A minibinder against a bacterial peptidyl-prolyl cis-trans isomerase

The target was a peptidyl-prolyl cis-trans isomerase from the Terrabacteria group.

Target sequence: MVIDPTRQYIATLHTEKGDIVLELFADKAPLAVNSFIFLAQNGWFDDVTFHRVIPGFVAQAGDPSGTGYGTPGYAFKNEISTDLKYGGPGVVGMANAGADSNGSQFFITYAPQPTLDGGYTIFGKVIQGMDVATSLTPRDPSQSSELPPGDKILSVTIEEK

Starting binder sequence: MLYLKRDENGNFKILSYDKEKDEFVVLVDSSGMSEKQKRKYEAKLEIALKYAKQFPDDVIILF

Computed backbone of the complex, before any changes:
């Protein structure tokens, strides 16, 4: 692992719309946090868009192809904690295509999403910039083939405390 | 299982085999990307696969 699960990790998503600051739960989801930090520090998320932004649901990013089908070429198991729930806005989870198919895609909730509990690893929360997250351009690939450009994550910086 | 295919023009595809339909499904097709996006995605994929090979107990390599 590139992380120490006993340390606090803060990720800043520097987006075209401003900064979104995440606390990462290295103790609750060490595999997801380790993968996210490695990818972030090596430029995986640079210029990657929020390709799926559904008002009242989630903002989803982390696929450099921007299609929702992109992959880092590896997968890892779910990390489900009984004391973590999608109980409000600003919960950060791993997207997947079924159990234990976590790759590089992640989402930020806009509202409580109890239907996601138990199915999607929670690995962080927004601690600053939720107003930036809510300002992201709505973009639903399932609704139309003529979509606006997704807002970019320009870079991600990681702070260990 | 995923398959990476490259062509003579420098394009690539990432494919998945669907056993139920006995067919390949294209997940990523670089021909729809700009040259900048294509080169960046290939470089990113190399780095991500380096991570997977470095930590084989944490992840399953899909290629």
């Amino acid at each position: 692992m590139v992380i120490d699960p006993t340390r606090q990790y803060i990720a800043t998503l520097h987006t075209e719309k401003g900064d979104i600051v995440l606390e990462l739960f290295a103790d609750k989801a060490p595999l997801a946090v380790n993968s996210f930090i490695f990818l972030a520090q090596n430029g995986w998320f640079d210029d990657v868009t929020f390709h799926r932004v559904i008002p009242g649901f989630v903002a989803q990013a982390g696929d450099p192809s921007g299609t929702g089908y992109g992959t880092p070429g590896y997968a890892f198991k779910n990390e489900i904690s009984t004391d973590l729930k999608y109980g409000g806005p600003g919960v950060v989870g791993m997207a997947n295509a079924g159990a234990d198919s976590n790759g590089s895609q992640f989402f930020i909730t806009y509202a409580p999403q109890p239907t996601l509990d138990g199915g999607y690893t929670i690995f962080g929360k927004v601690i600053q910039g939720m107003d930036v997250a809510t300002s992201l351009t709505p973009r639903d690939p399932s609704q139309s083939s003529e979509l606006p450009p997704g807002d970019k994550i320009l870079s991600v910086t990681i702070e260990e405390k | 299982m995923l398959y990476l295919k490259r062509d003579e023009n420098g394009n690539f595809k990432i494919l998945s085999y669907d056993k139920e339909k006995d067919e390949f499904v294209v997940l990523v097709d670089s021909s729809g990307m700009s040259e900048k996006q294509k080169r960046k995605y290939e470089a990113k994929l190399e780095i991500a696969l380096k991570y997977a090979k470095q930590f084989p107990d944490d992840v399953i390599i899909l290629f």

All structures and binding effects described here were predicted by computation, and none was measured in a laboratory.

(1) The first candidate carried the swap D58R, in a binder loop where Asp58 lay against the target's Leu31. Computed binding was about the same as for the starting design, which remained the reference, the best design so far. Arg58 kept the contact with Leu31 and also reached the target's Met1. Since reversing the charge mattered so little, this position probably took part in no important charge pairing.

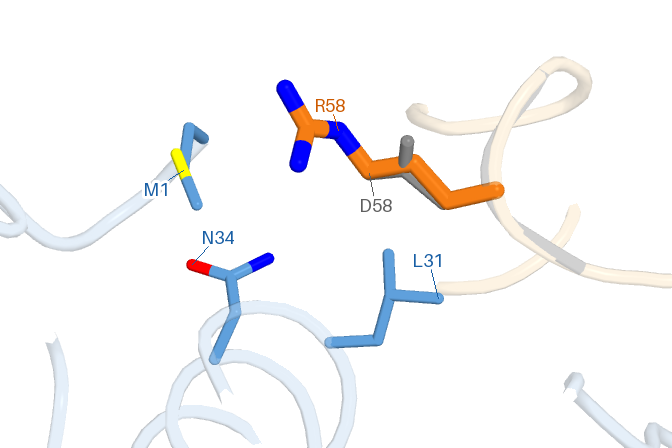
The D58R swap beside the target's Met1, Leu31 and Asn34, with the old side chain in gray, the new one in orange and target residues in blue. In every panel, a dashed line is a polar contact in that particular model; only those that persist from model to model count as bonds in the text.

(2) A48L enlarged a residue of the binder's helix, where the methyl group of Ala48 sat against the target's Trp44, Pro72 and Tyr74. This candidate was far less likely to bind, by the model, and no reliable arrangement of the complex emerged. The three target rings probably left room for only a small side chain, so that leucine held the helix off the surface.

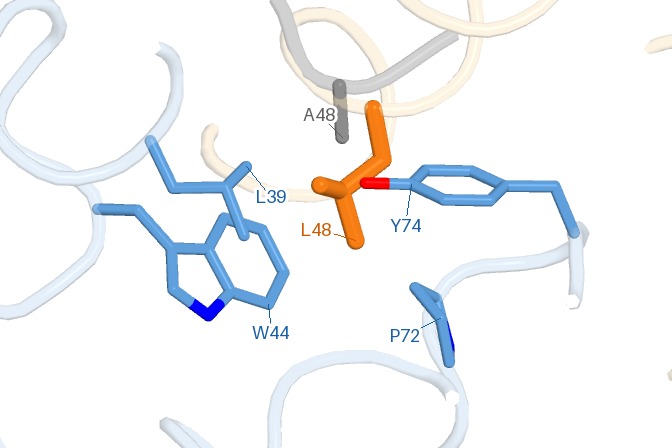
Binder position 48 in A48L, with the target's Leu39, Trp44, Pro72 and Tyr74.

(3) One turn along the helix, Y51Q replaced a tyrosine that hydrogen-bonded to the target's Asn34 and rested on Ser35, Phe38 and Tyr74. The swap was predicted to weaken binding. Gln51 retained only Phe38, and the binder's Val59 lost the target's Phe76, although binder Tyr41 gained a contact with Trp44. Glutamine can form hydrogen bonds, but it apparently lacked the reach and flat surface that this aromatic patch called for.

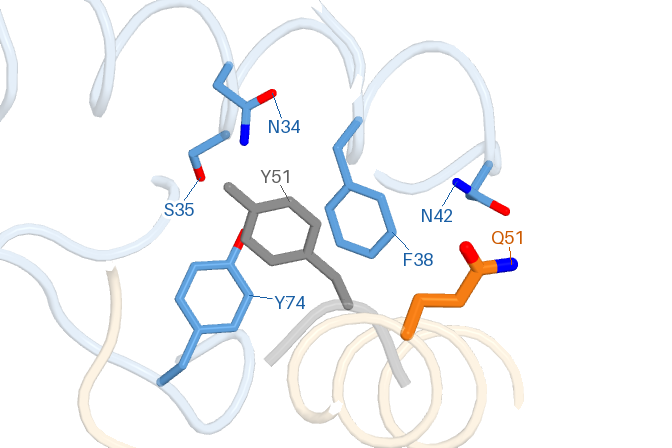
Y51Q shown among the target's Asn34, Ser35, Phe38, Asn42 and Tyr74.

(4) V59P altered the binder's C-terminal loop, where Val59 touched the target's Tyr74 and Phe76. Computed binding fell sharply, and the model could not place the binder with confidence. Proline restricts the backbone, and it may have bent the stretch in which the binder's Ile60 and Leu62 made main-chain hydrogen bonds to the target's Ala75 and Gly73.

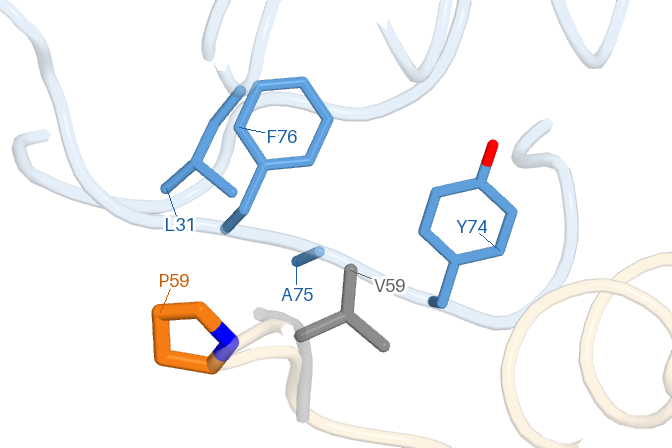
The site of V59P, with target residues Leu31, Tyr74, Ala75 and Phe76.

(5) Near the binder's N-terminus, L2F put an aromatic ring in place of Leu2, a loop residue in contact with the target's Thr71. The candidate was neither a better nor a poorer predicted binder, and the reference stood. Phe2 found no consistent partner, and the binder's Tyr41 lost its hydrogen bond to the Thr71 backbone. Hydrophobic packing from position 2 therefore seemed to contribute little.

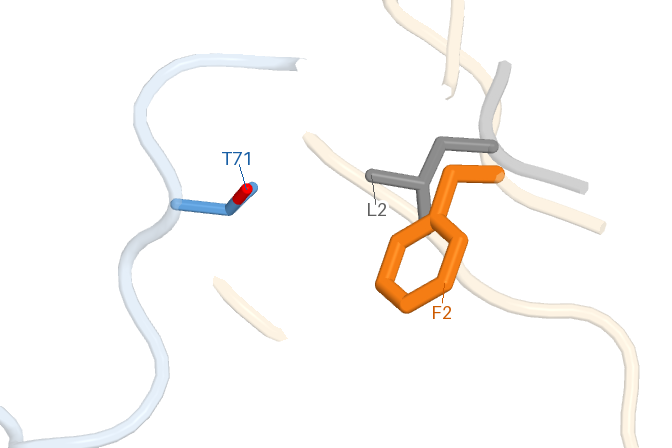
L2F and the target's Thr71.

(6) L62E introduced a charge into the C-terminal loop. Leu62 had formed a main-chain hydrogen bond with the target's Gly73 while lying across Gly73, Tyr74 and Ala75. The swap was predicted to destabilize the complex. Glu62 only grazed Gly73, without the hydrogen bond. The binder's Leu2 and Leu4 picked up Tyr69 and Gly73, respectively, but its Val28 lost Ser65 and its Val59 lost Phe76. A carboxylate is costly to strip of water and probably sat badly on this uncharged surface.

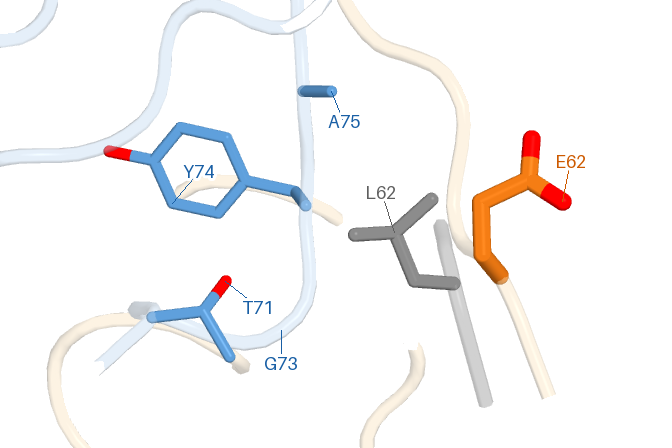
L62E next to the target's Thr71, Gly73, Tyr74 and Ala75.

(7) Y41Q removed a ring from the binder's helix. Tyr41 had leaned on the target's Pro64 and Ser65 and hydrogen-bonded to the backbone of Thr71. The result was a much poorer predicted binder, with no dependable bound structure. Tyrosine presumably served twice here, its ring covering the proline while its hydroxyl reached the main chain, and the shorter, flexible glutamine was unlikely to do both.

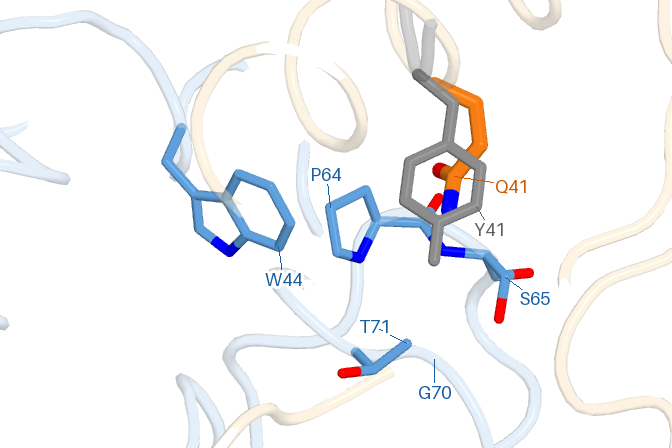
The Y41Q variant laid onto the earlier design's pose, with the target's Trp44, Pro64, Ser65, Gly70 and Thr71.

(8) In the binder's third strand, V28T exchanged a methyl group for a hydroxyl on a valine that contacted the target's Ser65. Computed binding went down. Thr28 made only glancing contact with Ser65, Tyr69 and Gly70. Because the two side chains are nearly alike in shape, the likely cost was added polarity with no new hydrogen bond to the target to repay it.

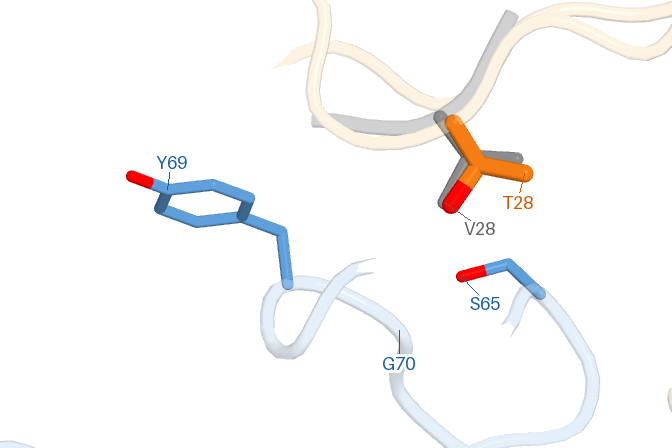
Binder position 28 in V28T, near the target's Ser65, Tyr69 and Gly70.

(9) L62F returned to the binder leucine that lay along the target's Gly73, Tyr74 and Ala75. By the model, this candidate was less likely to bind than the reference. Phe62 preserved those contacts and the main-chain hydrogen bond, so its own interactions did not explain the decline. As with L62E, however, the binder's Val28 and Val59 lost Ser65 and Phe76, suggesting that leucine helped seat the rest of the binder better than either replacement.

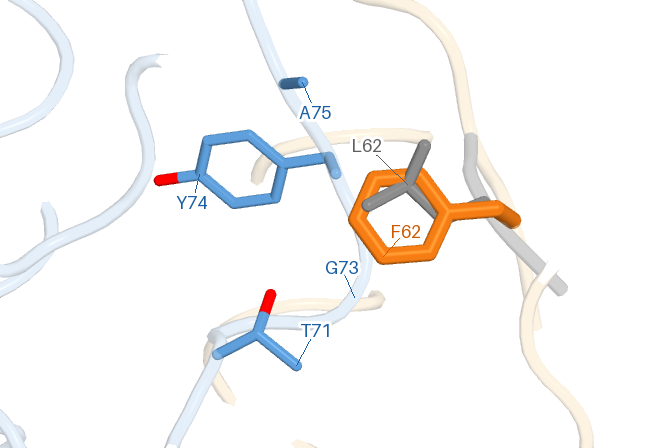
L62F with target residues Thr71, Gly73, Tyr74 and Ala75.

(10) Y51W offered a larger ring in place of the binder tyrosine that bonded to the target's Asn34 and touched Ser35, Phe38 and Tyr74. The candidate was a poorer predicted binder. Trp51 held on to Phe38 and Tyr74 but gave up Asn34 and Ser35, while the binder's Phe55 and Val59 lost the target's Val2 and Phe76. Taken with Y51Q, this implied that the site needed a ring and a well-placed hydroxyl together.

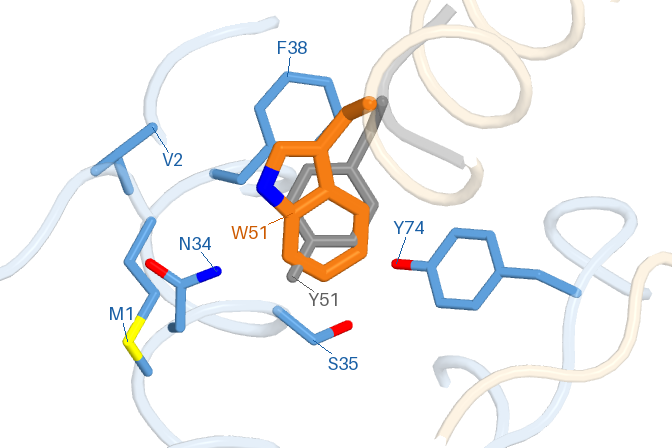
Y51W among the target's Met1, Val2, Asn34, Ser35, Phe38 and Tyr74.

(11) L2R placed a long, positively charged side chain where the binder's Leu2 touched the target's Thr71. The swap was predicted to strengthen binding, and this candidate became the reference. Arg2 hydrogen-bonded to the backbone of the target's Gly68 and lay against Tyr69 and Thr71. The binder's Met1 gained Ala75 and Ser101, and its Val28 moved from Ser65 to Tyr69, while Val59 lost Phe76 and Leu62 stopped packing against Gly73. The guanidinium group probably anchored the N-terminus through a bond that neither the leucine nor the phenylalanine side chain could form.

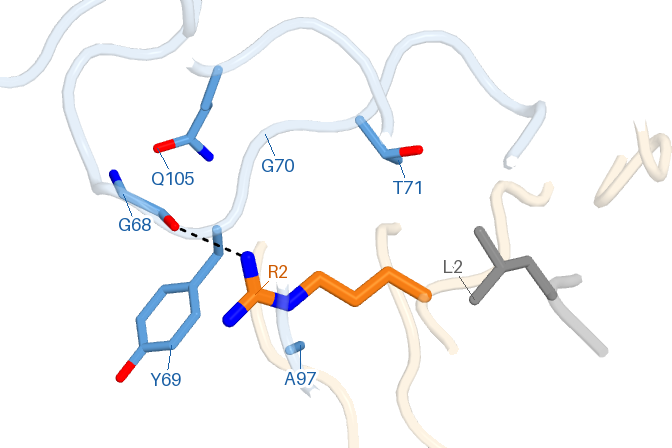
L2R, with the old binder laid onto the new pose, beside the target's Gly68, Tyr69, Gly70, Thr71, Ala97 and Gln105.

(12) With Arg2 carried forward, K44Y changed a lysine of the binder's helix that hydrogen-bonded to the backbone of the target's Trp44 and Asp46 and ran alongside Trp44 and Pro64. The swap was predicted to destabilize the complex severely, and the binder's placement became uncertain. Lysine's flexible chain can deliver an ammonium group to several carbonyl oxygens at once, which a rigid tyrosine probably could not imitate.

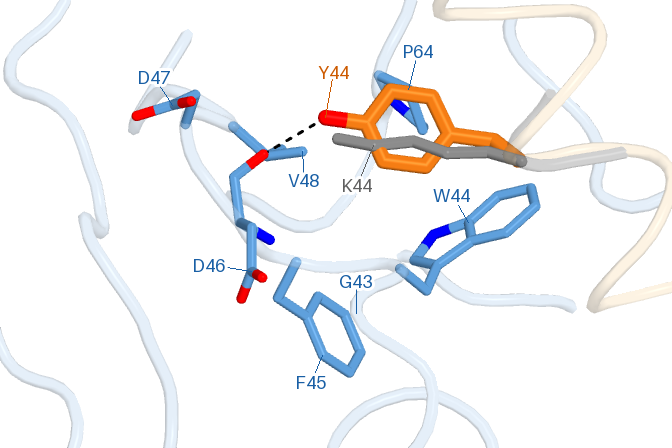
K44Y with the target's Gly43, Trp44, Phe45, Asp46, Asp47, Val48 and Pro64.

(13) I14L shifted a side-chain branch in the binder's second strand, where Ile14 met the target's Gly70 and Thr71 in the reference. Computed binding dropped steeply, leaving no trustworthy model of the complex. Isoleucine branches next to the backbone and suits strands well, so its isomer may have disturbed either the binder's sheet or a close fit against the target loop.

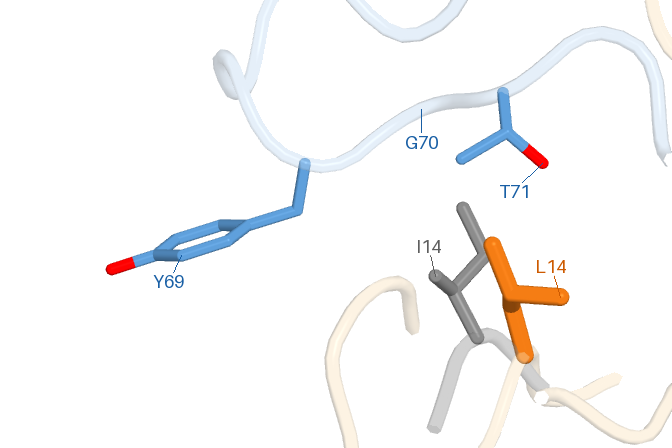
The I14L site facing the target's Tyr69, Gly70 and Thr71.

(14) L27F set an aromatic ring in the binder's third strand, where Leu27 rested on the target's Tyr69. The candidate was much less likely to bind, by the model, which settled on no convincing binding mode. Two aromatic rings can pair well, but this position may have depended on the particular shape of leucine.

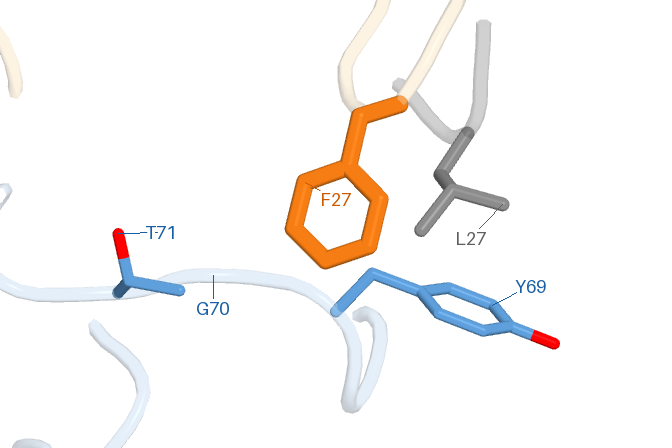
L27F beside target residues Tyr69, Gly70 and Thr71.

(15) L27I kept the size of the same binder leucine, the partner of the target's Tyr69, and moved its branch. This swap was also predicted to weaken binding greatly. Ile27 still touched Tyr69, and the binder's Leu62 even resumed packing against Gly73, so the contacts did not account for the loss. The two swaps at position 27 suggested a need for leucine's geometry, beyond simple bulk or hydrophobicity.

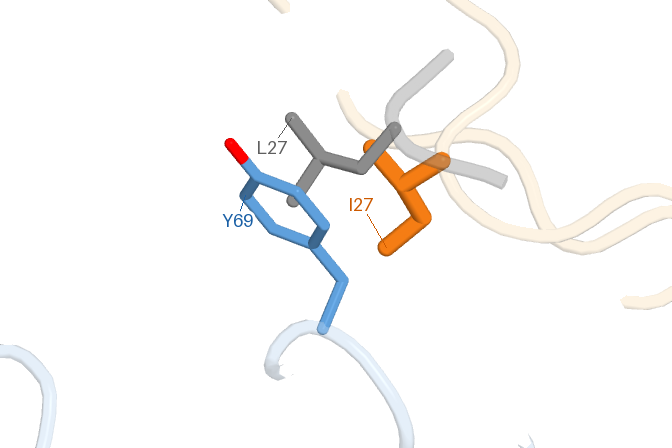
L27I and the target's Tyr69.

(16) K50I removed a charge from the binder's helix at a lysine that brushed the target's Phe38. Computed binding stayed about level, and the reference was retained. Ile50 touched the same ring. The hydrocarbon part of either side chain apparently sufficed, with the charge counting for little.

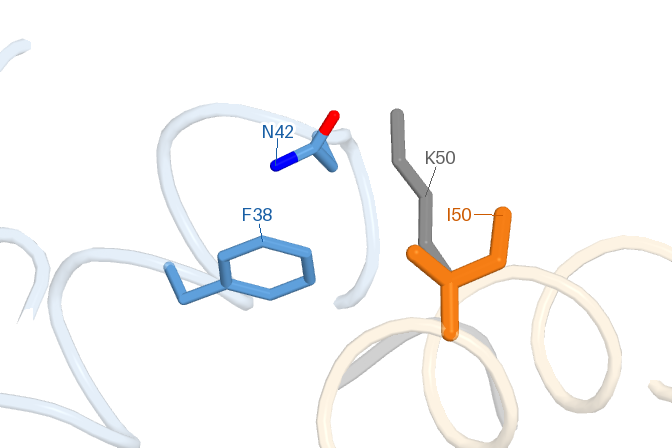
Binder position 50 in K50I, with the target's Phe38 and Asn42.

(17) I47P put proline into the binder's helix, where Ile47 contacted the target's Phe38, Asn42 and Gly43. The swap was predicted to stabilize the complex, and the candidate took over as the reference. Pro47 touched only Asn42. The binder's Tyr41 gained the target's Trp44, while Ala48 lost Tyr74, Lys50 lost Phe38, and Tyr51 no longer packed against Asn34, though it still hydrogen-bonded to it. These changes offered no clear explanation. Proline usually disrupts helices, but a small bend here may have seated the helix more favorably around Trp44.

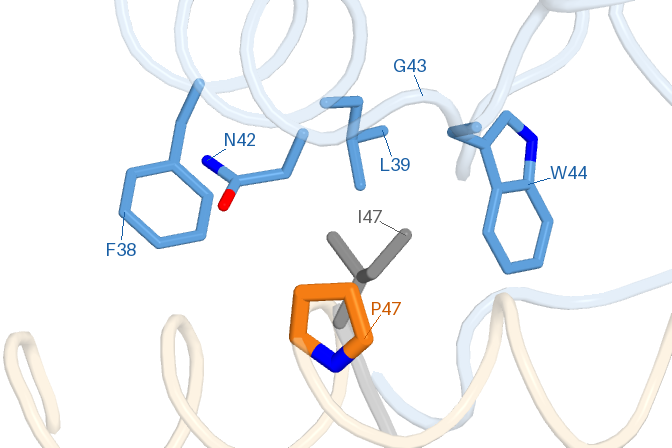
I47P among the target's Phe38, Leu39, Asn42, Gly43 and Trp44.

(18) On the reference bearing Arg2 and Pro47, R2K kept the positive charge of the arginine that bonded to the backbone of the target's Gly68 and lay on Tyr69 and Thr71. Computed binding went down by a wide margin, and no well-defined complex was obtained. Charge alone was evidently insufficient. Arginine's longer reach and flat guanidinium group probably allowed the hydrogen bond and the packing to form together.

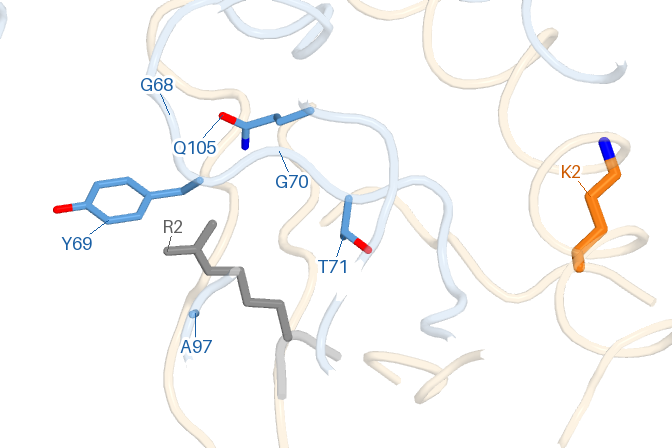
The R2K variant laid onto the earlier design's pose, with the target's Gly68, Tyr69, Gly70, Thr71, Ala97 and Gln105.

The best design overall was candidate 17, which combined L2R and I47P and was a far better predicted binder than the starting design.

Final binder sequence: MRYLKRDENGNFKILSYDKEKDEFVVLVDSSGMSEKQKRKYEAKLEPALKYAKQFPDDVIILF

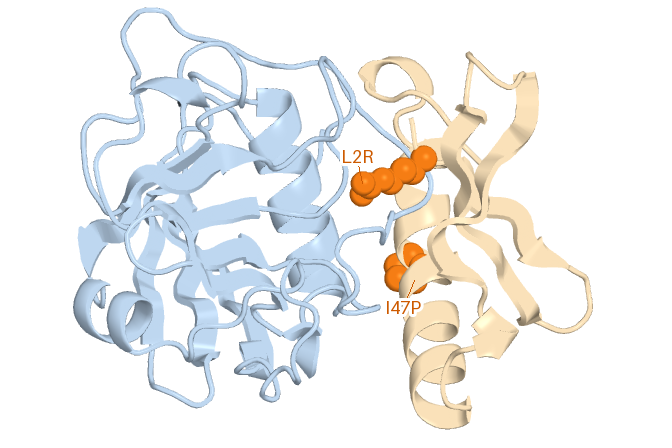
The whole final complex, with the target in pale blue, the binder in pale orange and the side chains that differ from the start as orange spheres.

For this target, the predictions favored a binder that combined close packing with hydrogen bonds to exposed backbone. On the binder's helix, they favored tyrosine at 41 for the target's Pro64 and Thr71, lysine at 44 for the backbone from Gly43 to Asp46, a small alanine at 48 against Trp44 and Pro72, and tyrosine at 51 to join Asn34 with Phe38 and Tyr74. Proline was preferred to isoleucine at 47, for uncertain reasons that may not transfer to other helices. A salt bridge from the binder's Lys40 to the target's Asp47 was present at both start and finish but was never tested.

Along the target loop from Gly68 to Thr71, the predictions favored arginine at binder position 2, isoleucine at 14, leucine at 27 and valine at 28. In the binder's C-terminal loop they favored valine at 59 and leucine at 62, with the main chain bonded to the target's Gly73 and Ala75. Binder positions 50 and 58 each tolerated the one substitution tried.

The predictions argued against added bulk at binder positions 27, 48, 51 and 62, polar replacements at 28 and 62, glutamine for either interface tyrosine, a ring at 44 and proline at 59. They also warned against assuming that similar residues are interchangeable, since exchanging leucine and isoleucine at 14 or 27, or arginine for lysine at 2, brought large losses in computed binding.